# Editing a minibinder against a LysR-type helix-turn-helix protein

The binder covers a surface of helices, strands and loops, where exposed aromatic side chains lie near a glycine-rich stretch. This surface belongs to the target, an HTH lysR-type domain-containing protein from Bacteroidota, and the binder is a helical protein of 87 residues. All structures and binding effects here are inferred by computation, not measured.

Target sequence: MPNKLKEVLKPNLKPEAWLTIRIGTSEGRFLGPGRVELLERIAETGSINKAAQSMKMSYKKAWEMIHDMNEQCKEPLVISKSGGEDGGGTQVTEQGLLLIKEYKKLVEEIQSFAESKLR

Starting binder: SDFERIMDLLLQVLGAKHESKKDRDIAIKDVKDAKRRLKKYKDNSKLLKELYDQTSALLKAIKNKDEKGIKKAKKKLKKIMLKLLSQ

The two are predicted to dock like this:
């Protein structure tokens, strides 16, 4: 495919790898760019609703995405912060943070490999 | 809002395990908070009343280490919560 790609493109156009990496299981989707971004925004804001709003996503959709991921995990990815009164919030667990980091590392490695094949 | 906080607390509890005392204490605190917030809304609709009742049932089941009761309450809570989110 790469040789044919270079043959059909105009000489002044350089192909780029535009990748979307989704990880699934036998139960369906698990991780992808949207779900990882949602977890990142929750880690940054402390709030599922604020994270969803920053992504122009409904709270319902964000809730369903987190629920779907949690059903496939041994431990929850998102928990409430400690707070007897309304001082509590929401945070991503250490397992959730590790998943974000490892997903991004995988994406970087695949991206680099794909770009190397287009040179 | 109270609704979002209730849904967030219950979302976390649905995904939690209750095997250690530490895990149960965390879940009990979260479920109590959700139940407390739900109390003033429980009469606003049949669905909110069901949410309150099943939240109460979950709390009791966790305190009693009733694993069958926990599974049953969580299953009902999930259905009720999805219906509420679709309104």
């Amino acid at each position: 495919m790469p040789n044919k790609l270079k043959e059909v493109l105009k000489p002044n156009l350089k192909p780029e790898a535009w990748l979307t990496i989704r990880i699934g299981t036998s139960e369906g989707r698990f991780l992808g760019p949207g779900r990882v971004e949602l977890l990142e925004r929750i880690a940054e804001t402390g709030s599922i609703n604020k994270a969803a709003q920053s992504m122009k996503m409904s709270y319902k959709k964000a809730w369903e995405m987190i629920h779907d991921m949690n059903e496939q995990c041994k431990e929850p990815l998102v928990i409430s912060k400690s707070g007897g009164e309304d001082g509590g919030g929401t945070q991503v667990t250490e397992q959730g943070l590790l998943l974000i980091k490892e997903y991004k590392k995988l994406v970087e490695e695949i991206q680099s490999f794909a770009e190397s094949k287009l040179r | 809002s109270d609704f979002e906080r209730i849904m967030d607390l219950l979302l976390q509890v649905l995904g939690a395990k209750h095997e250690s005392k530490k895990d149960r204490d965390i879940a009990i605190k979260d479920v109590k908070d959700a139940k407390r917030r739900l109390k003033k809304y429980k009469d606003n609709s049949k669905l909110l009343k069901e949410l309150y009742d099943q939240t109460s049932a979950l709390l009791k089941a966790i305190k009693n280490k009733d694993e069958k009761g926990i599974k049953k309450a969580k299953k009902k809570l999930k259905k009720i919560m999805l219906k509420l989110l679709s309104q």

Each trial edits the running best, initially the starting binder. Residues are the binder's unless marked as the target's.

## Trial 1: Arg5Thr, Asp30Tyr, Leu82Arg, Leu85Gln

What do these edits across three helices do?

Prediction: They are expected to hurt greatly. Originally, Leu82 and Leu85 rest on target Trp63, Arg5 hydrogen-bonds to the backbone of target Gly89, and Asp30 grazes target Ser80. The variant cannot be placed reliably. Making both leucines polar may spoil a hydrophobic patch, but no edit is isolated.

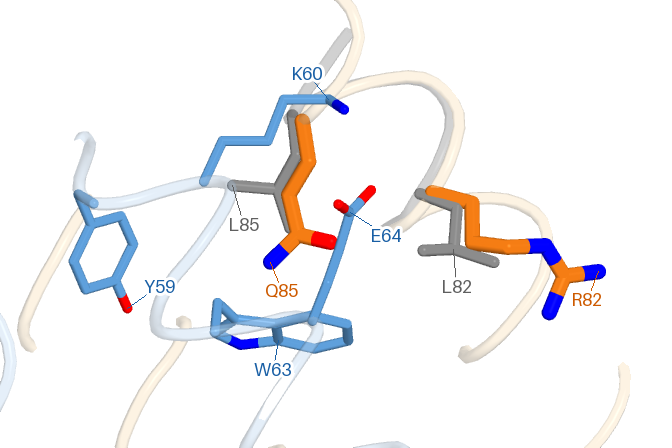
Leu85Gln and Leu82Arg, overlaid on the earlier pose near target Tyr59, Lys60 and Trp63, with old side chains gray, new ones orange and target residues blue. Each close-up shows one of several predicted models, with close polar atoms joined by dashes; the discussion ignores those that don't recur across predictions.

## Trial 2: Asp8Glu

Does a longer acid suit helix 1?

Prediction: The edit is predicted to weaken binding. Asp8 fits against target Ile48 and Tyr59, hydrogen-bonding to the latter. An extra methylene may push the carboxylate out of position, though there is no dependable model of the variant complex.

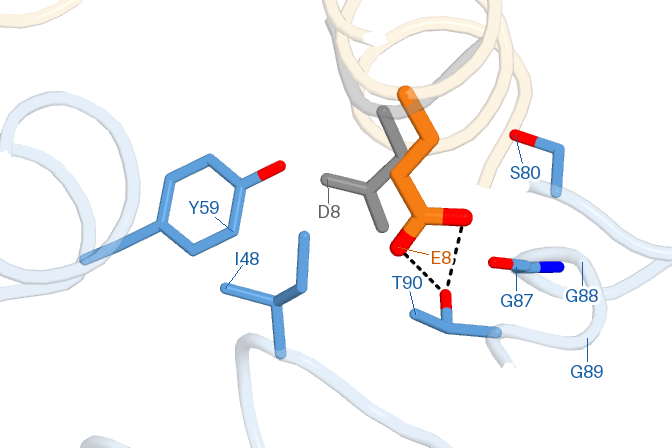
Asp8Glu beside target Ile48 and Tyr59.

## Trial 3: Leu9Gln

What if this helix 1 leucine turns polar?

Prediction: Computed binding is about the same, so Leu9 stays. Leucine only brushes target Ser80, and glutamine brushes target Ser80 and Ser82, suggesting that the position contributes little here.

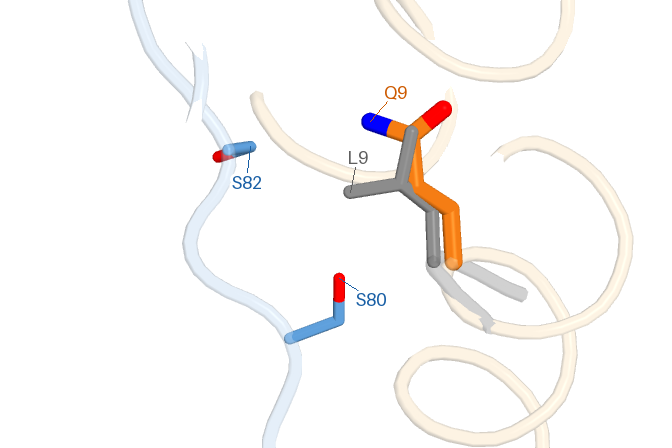
Leu9Gln near target Ser80 and Ser82.

## Trial 4: Lys17Tyr, Arg37His

How do rings fare in a loop and in helix 2?

Prediction: The pair comes out level in the prediction and is not kept. Tyr17, like the lysine, only skims target Lys74. His37 just reaches target Ser82, whereas arginine has no lasting partner. Both remain peripheral.

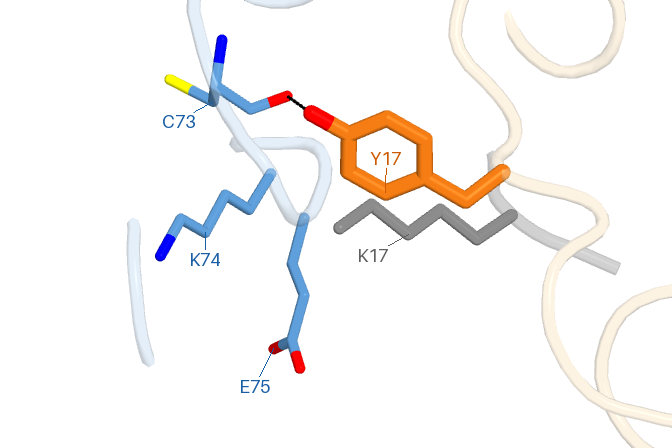
Lys17Tyr beside target Cys73, Lys74 and Glu75.

## Trial 5: Arg5Phe, Asp30Tyr, Arg37Phe

What happens when aromatics replace charges in helices 1 and 2?

Prediction: The combination is computed to be unfavorable. Phenylalanine cannot reproduce Arg5's hydrogen bond to target Gly89, while the other two positions have little contact to lose. The variant's placement is uncertain, leaving the cause unresolved.

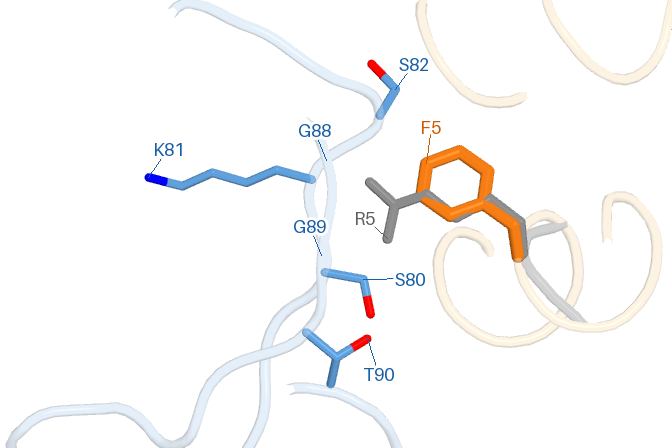
Arg5Phe near target Ser80, Lys81 and Gly89.

## Trial 6: Arg5Gln, Met7Val

How does helix 1 respond to smaller side chains?

Prediction: The pair comes out ahead in the prediction and becomes the running best. Gln5 gives up the hydrogen bond to target Gly89, while Val7 keeps methionine's contacts with target Tyr59 and Trp63. Leu14 now meets target Trp63 and His67, and Leu82 meets target Lys60. The helices may settle more snugly, though neither edit can be credited alone.

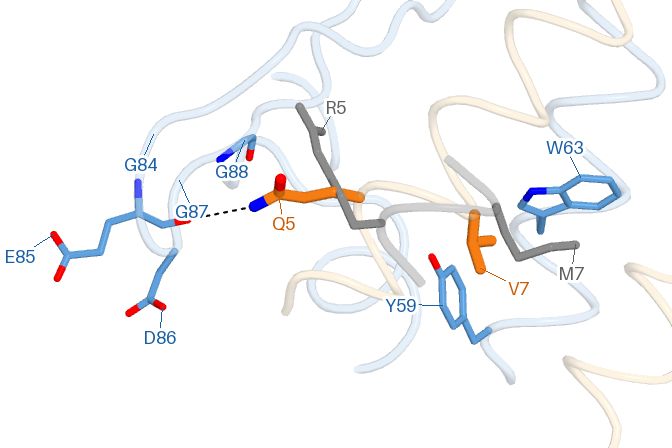
Arg5Gln and Met7Val with target Tyr59, Trp63 and Gly84 through Gly88.

## Trial 7: Gln5Tyr, Met81Thr, Ser86Asp

What comes of editing helices 1 and 4 together?

Prediction: Little change is expected, and the running best stands. Tyr5 skims the target's glycine-rich loop much as glutamine does, and Thr81 retains contact with target Trp63. Asp86 turns a hydrogen bond with target Lys60 into a salt bridge, without a net gain for the set.

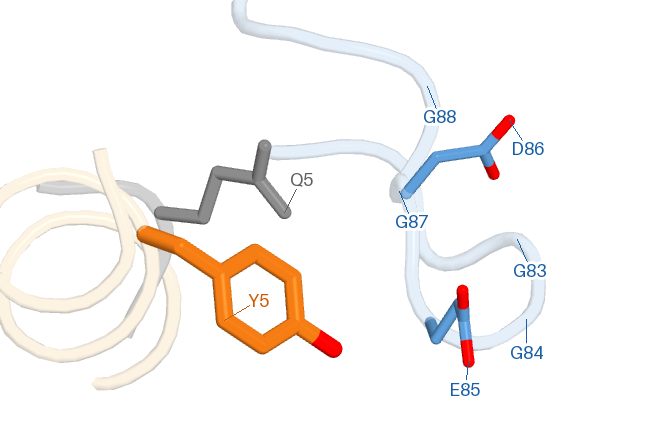
Gln5Tyr beside target Gly83 through Gly88.

## Trial 8: Gln12Thr

Does a short, branched polar residue suit this part of helix 1?

Prediction: The edit is predicted to strengthen binding and is carried forward. Thr12 keeps the hydrogen bond to the backbone of target Ser80 but loses packing against target Ile79. Elsewhere, Lys78 gains a salt bridge with target Asp68. A less flexible side chain may hold the strand at a lower entropic cost.

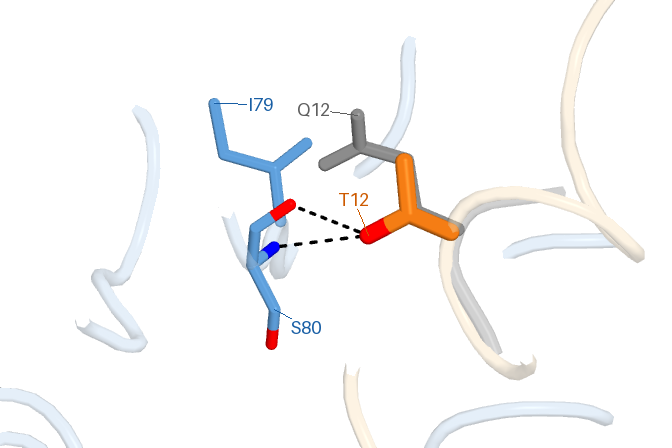
Gln12Thr beside target Ile79 and Ser80.

## Trial 9: Gln5Trp

What does a bulky indole do near the start of helix 1?

Prediction: This variant falls far behind in the prediction. Gln5 hardly reaches target Gly88, whereas Trp5 lies against target Glu85 and Gly87. However, Val7 loses its packing with target Tyr59 and its backbone hydrogen bond to target Trp63, and Lys78 loses its bridge to target Asp68. In this sequence, the ring may gain the loop by displacing the helix.

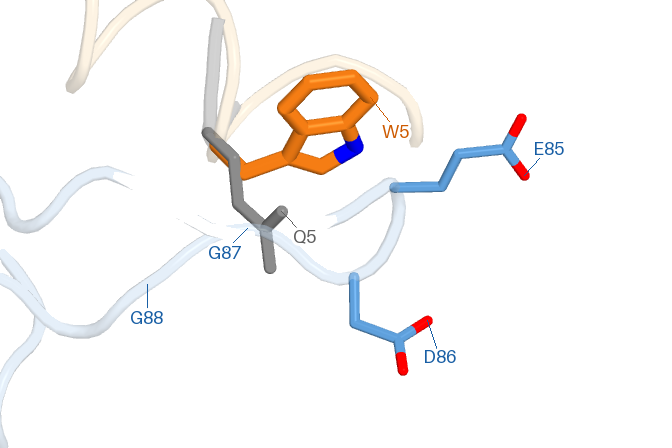
Gln5Trp near target Glu85 through Gly88.

## Trial 10: Lys17Arg, Leu85Met, Ser86Asp

How does a loop edit combine with two in helix 4?

Prediction: Together they are computed to be strongly unfavorable. Arg17 keeps lysine's hydrogen bond to target Lys74 and adds others to the backbone of target Asn70 and Cys73, while Asp86 pairs with target Lys60. Yet both position 85 and Glu4 lose their hold on target Tyr59, which may outweigh the polar gains.

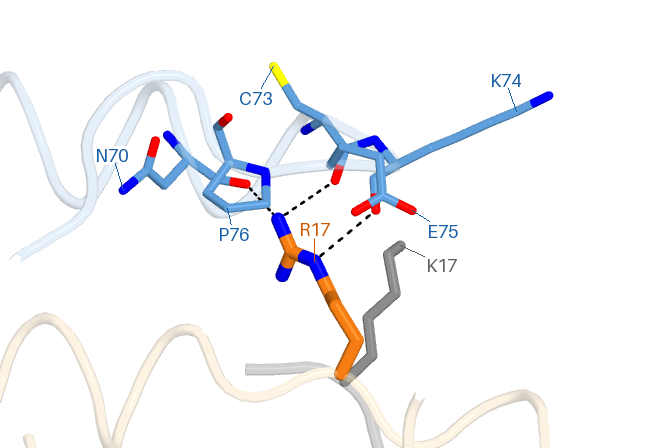
Lys17Arg with target Asn70, Cys73, Lys74 and Glu75.

## Trial 11: Gln5Trp, Asp30Lys

What if the tryptophan comes with a charge reversal in helix 2?

Prediction: Binding is predicted to weaken sharply. Trp5 leans on target Asp86, and position 30 has no stable partner before or after. Asp8 shifts from target Ile48 and Ser80 toward target Gly89 and Thr90, and Glu4 loses its backbone hydrogen bond to target Tyr59. Helix 1 again seems displaced.

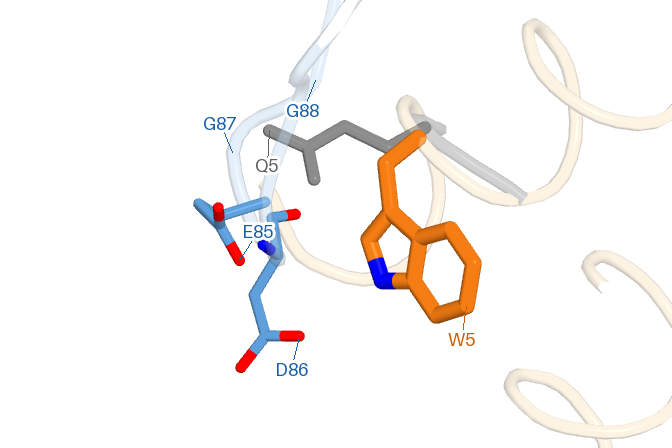
Gln5Trp beside target Glu85, Asp86 and Gly87.

## Trial 12: Val7Pro, Leu10Asp, Leu14Trp

What follows from replacing three aliphatic residues in helix 1?

Prediction: The set is expected to hurt badly, and no trustworthy complex emerges. In the running best, Val7 and Leu14 press on target Trp63 and Leu10 grazes it. Proline could distort the helix, aspartate could bury a charge, or tryptophan could crowd the interface. These possibilities cannot be separated.

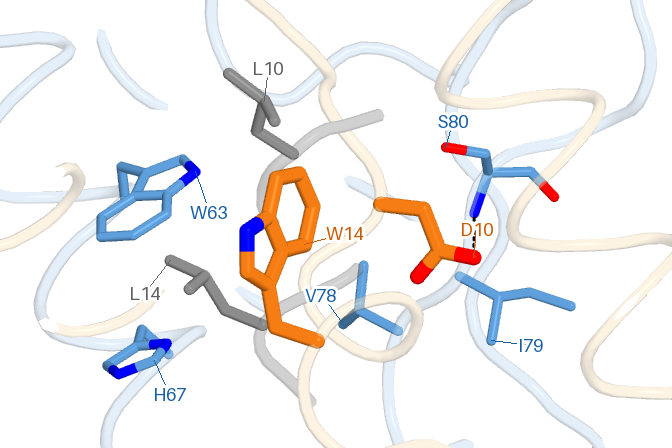
Leu14Trp and Leu10Asp near target Trp63, His67 and Ile79.

## Trial 13: Gln5Trp, Val7Met, Ser86Asp

How does the tryptophan fare with methionine restored and an acid in helix 4?

Prediction: The trio is computed to be favorable and becomes the running best. Unlike the loosely placed glutamine, Trp5 nestles against target Ser80, Lys81 and Gly89. Met7 preserves the contacts with target Tyr59 and Trp63, and Asp86 forms a salt bridge with target Lys60. Since Gln5Trp alone is predicted to hurt, one or both companions probably matter, perhaps by letting the ring reach the strand.

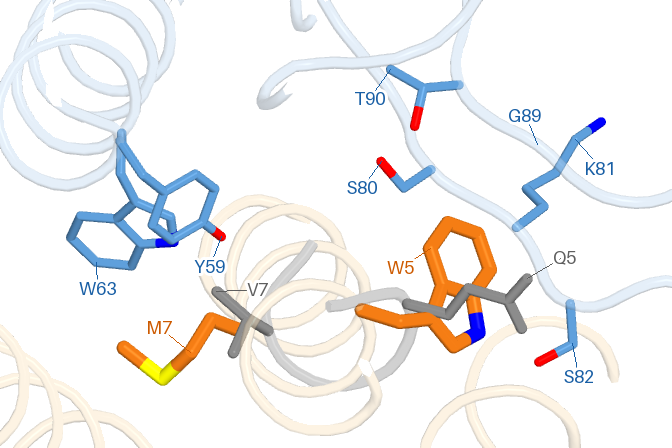
Gln5Trp and Val7Met with target Tyr59, Trp63, Ser80, Lys81 and Gly89.

## Trial 14: Trp5Arg, Met81Gln

What if two hydrophobic residues in helices 1 and 4 become polar?

Prediction: The pair comes out far behind in the prediction. Arg5 trades the ring's broad packing for a hydrogen bond to the backbone of target Lys81. Gln81 still meets target Trp63, but Met7 no longer packs there. Lost nonpolar contact at either site could be responsible.

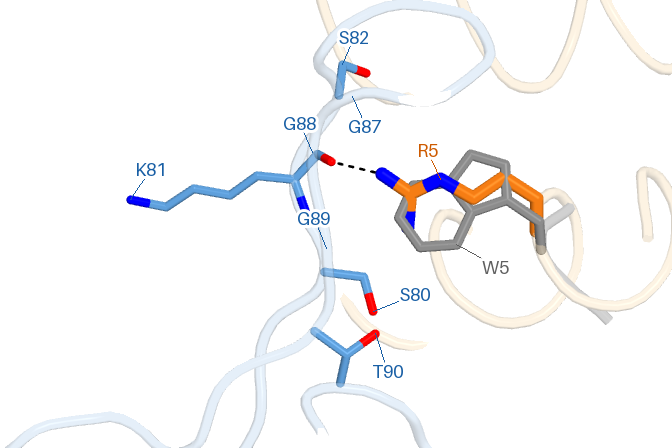
Trp5Arg near target Ser80, Lys81 and Gly89.

## Trial 15: Asp30Lys

What does the helix 2 charge reversal do alone?

Prediction: It is predicted to weaken binding greatly. In the running best, Asp30 now hydrogen-bonds to the side chain and backbone of target Ser82. Lysine bonds to the backbone of target Ser80 instead. Glu4 and Asp8 lose packing with target Tyr59, as does Met7 with target Trp63, suggesting a shift that this version of helix 1 accommodates poorly.

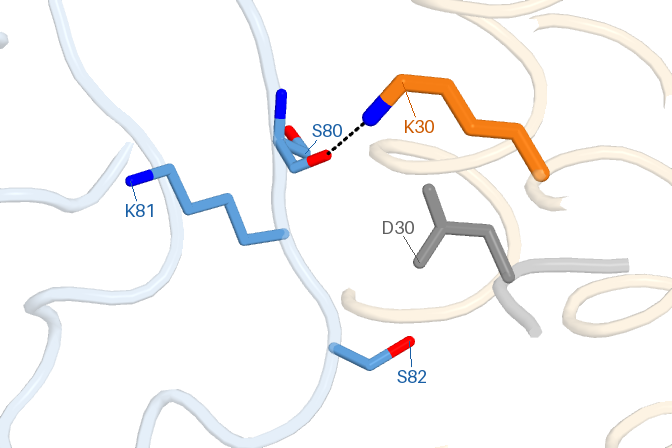
Asp30Lys beside target Ser80, Lys81 and Ser82.

## Trial 16: Asp8Thr, Asp30Lys, Thr55Ser, Leu85Met

What happens with one edit in each helix?

Prediction: The combination is expected to help, and all four edits are kept. Position 8 leaves target Ile48 and Tyr59 for target Ser80 and Thr90. Position 30 moves its hydrogen bonds from target Ser82 to target Ser80. Met85 retains leucine's contacts with target Tyr59, Lys60 and Trp63, and position 55 stays off the interface. Thr8 may suit the arrangement that Lys30 favors, but no variant isolates its role.

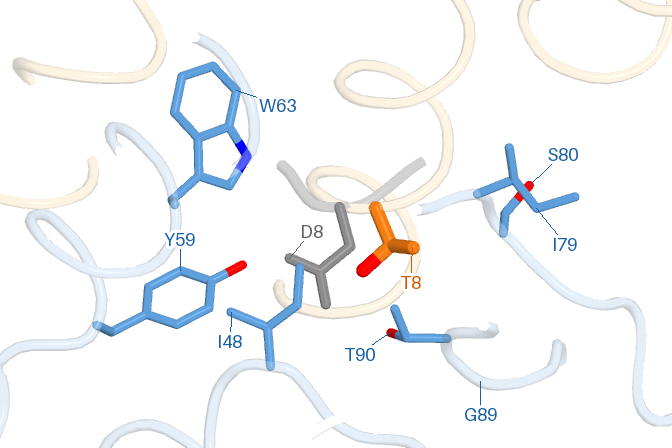
Asp8Thr among target Ile48, Tyr59, Ser80 and Thr90.

## Trial 17: Lys78Arg

Does the kind of positive charge matter here in helix 4?

Prediction: The edit is computed to be roughly neutral, so Lys78 remains. Both side chains lie against target Trp63 and His67. Arginine adds a hydrogen bond to that histidine, which may merely replace one with water.

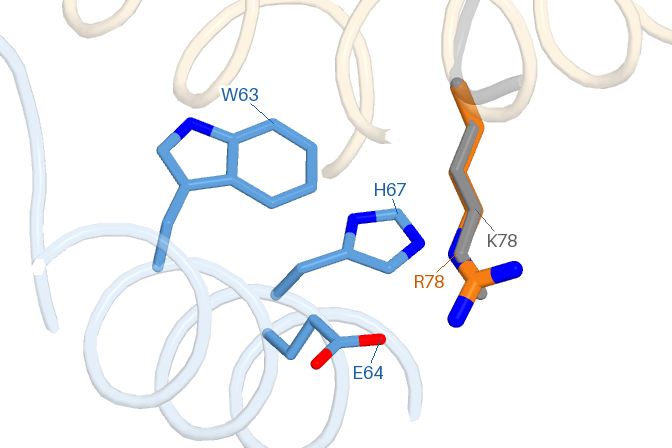
Lys78Arg beside target Trp63, Glu64 and His67.

## Trial 18: Glu4Asp, Lys17Gln, Lys30Arg, Met85Ile

What is the effect of these mostly conservative edits?

Prediction: They are expected to hurt severely and are dropped. In helix 1, the shorter Asp4 loses the hydrogen bond to target Asn49. In the loop, Gln17 swaps a salt bridge with target Glu75 for a hydrogen bond to the backbone of target Cys73. Arg30 lets go of target Ser80, while Ile85 keeps methionine's partners. Precise polar reach seems important, though no single edit can be blamed.

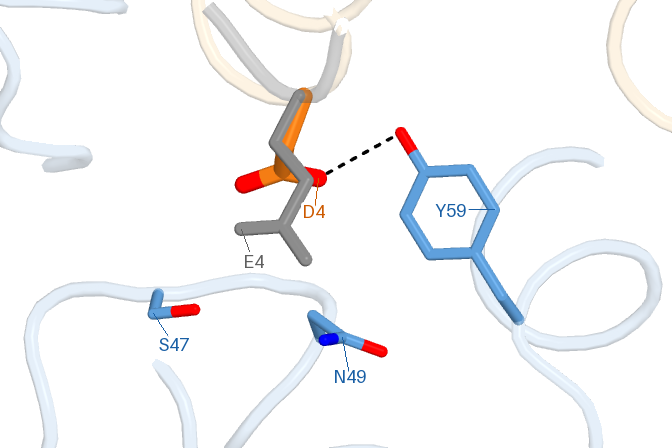
Glu4Asp near target Ser47, Asn49 and Tyr59.

## The overall best design

The design from trial 16 comes out far ahead of the start in the prediction, with a confidently modelled interface. Its net edits are Arg5Trp, Asp8Thr, Gln12Thr, Asp30Lys, Thr55Ser, Leu85Met and Ser86Asp.

Final binder: SDFEWIMTLLLTVLGAKHESKKDRDIAIKKVKDAKRRLKKYKDNSKLLKELYDQSSALLKAIKNKDEKGIKKAKKKLKKIMLKLMDQ

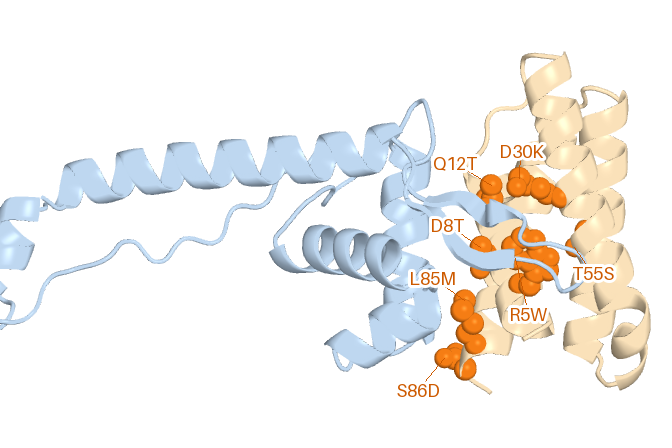
The final complex, with the target pale blue, the binder pale orange and side chains that differ from the start as orange spheres.

## What does this target want from a binder?

The predictions favor nonpolar cover around target Trp63 and its neighbors Tyr59 and His67. Binder Leu11, Leu14, Met81, Leu82 and Met85 supply it, joined by the long side chain of Lys78, while the backbone of Met7 hydrogen-bonds to target Trp63.

Along the strand around target Ser80, they favor a short hydrogen-bonding threonine at position 12, the only edit predicted to help on its own. Trp5, Thr8 and Lys30 complete this patch, but Trp5 and Lys30 are favored only with particular companions, and each is strongly unfavorable when introduced alone. At the rim, the favored design pairs Glu4 with target Asn49, Lys17 with target Glu75, and Asp86 with target Lys60.

The predictions argue against glutamate at position 8. On the evidence of combined edits, they also discourage proline within helix 1, polar replacements for the leucines around target Trp63, and changing the reach of established polar contacts. An added hydrogen bond or salt bridge is no guarantee of a predicted gain, especially when aromatic packing is lost elsewhere.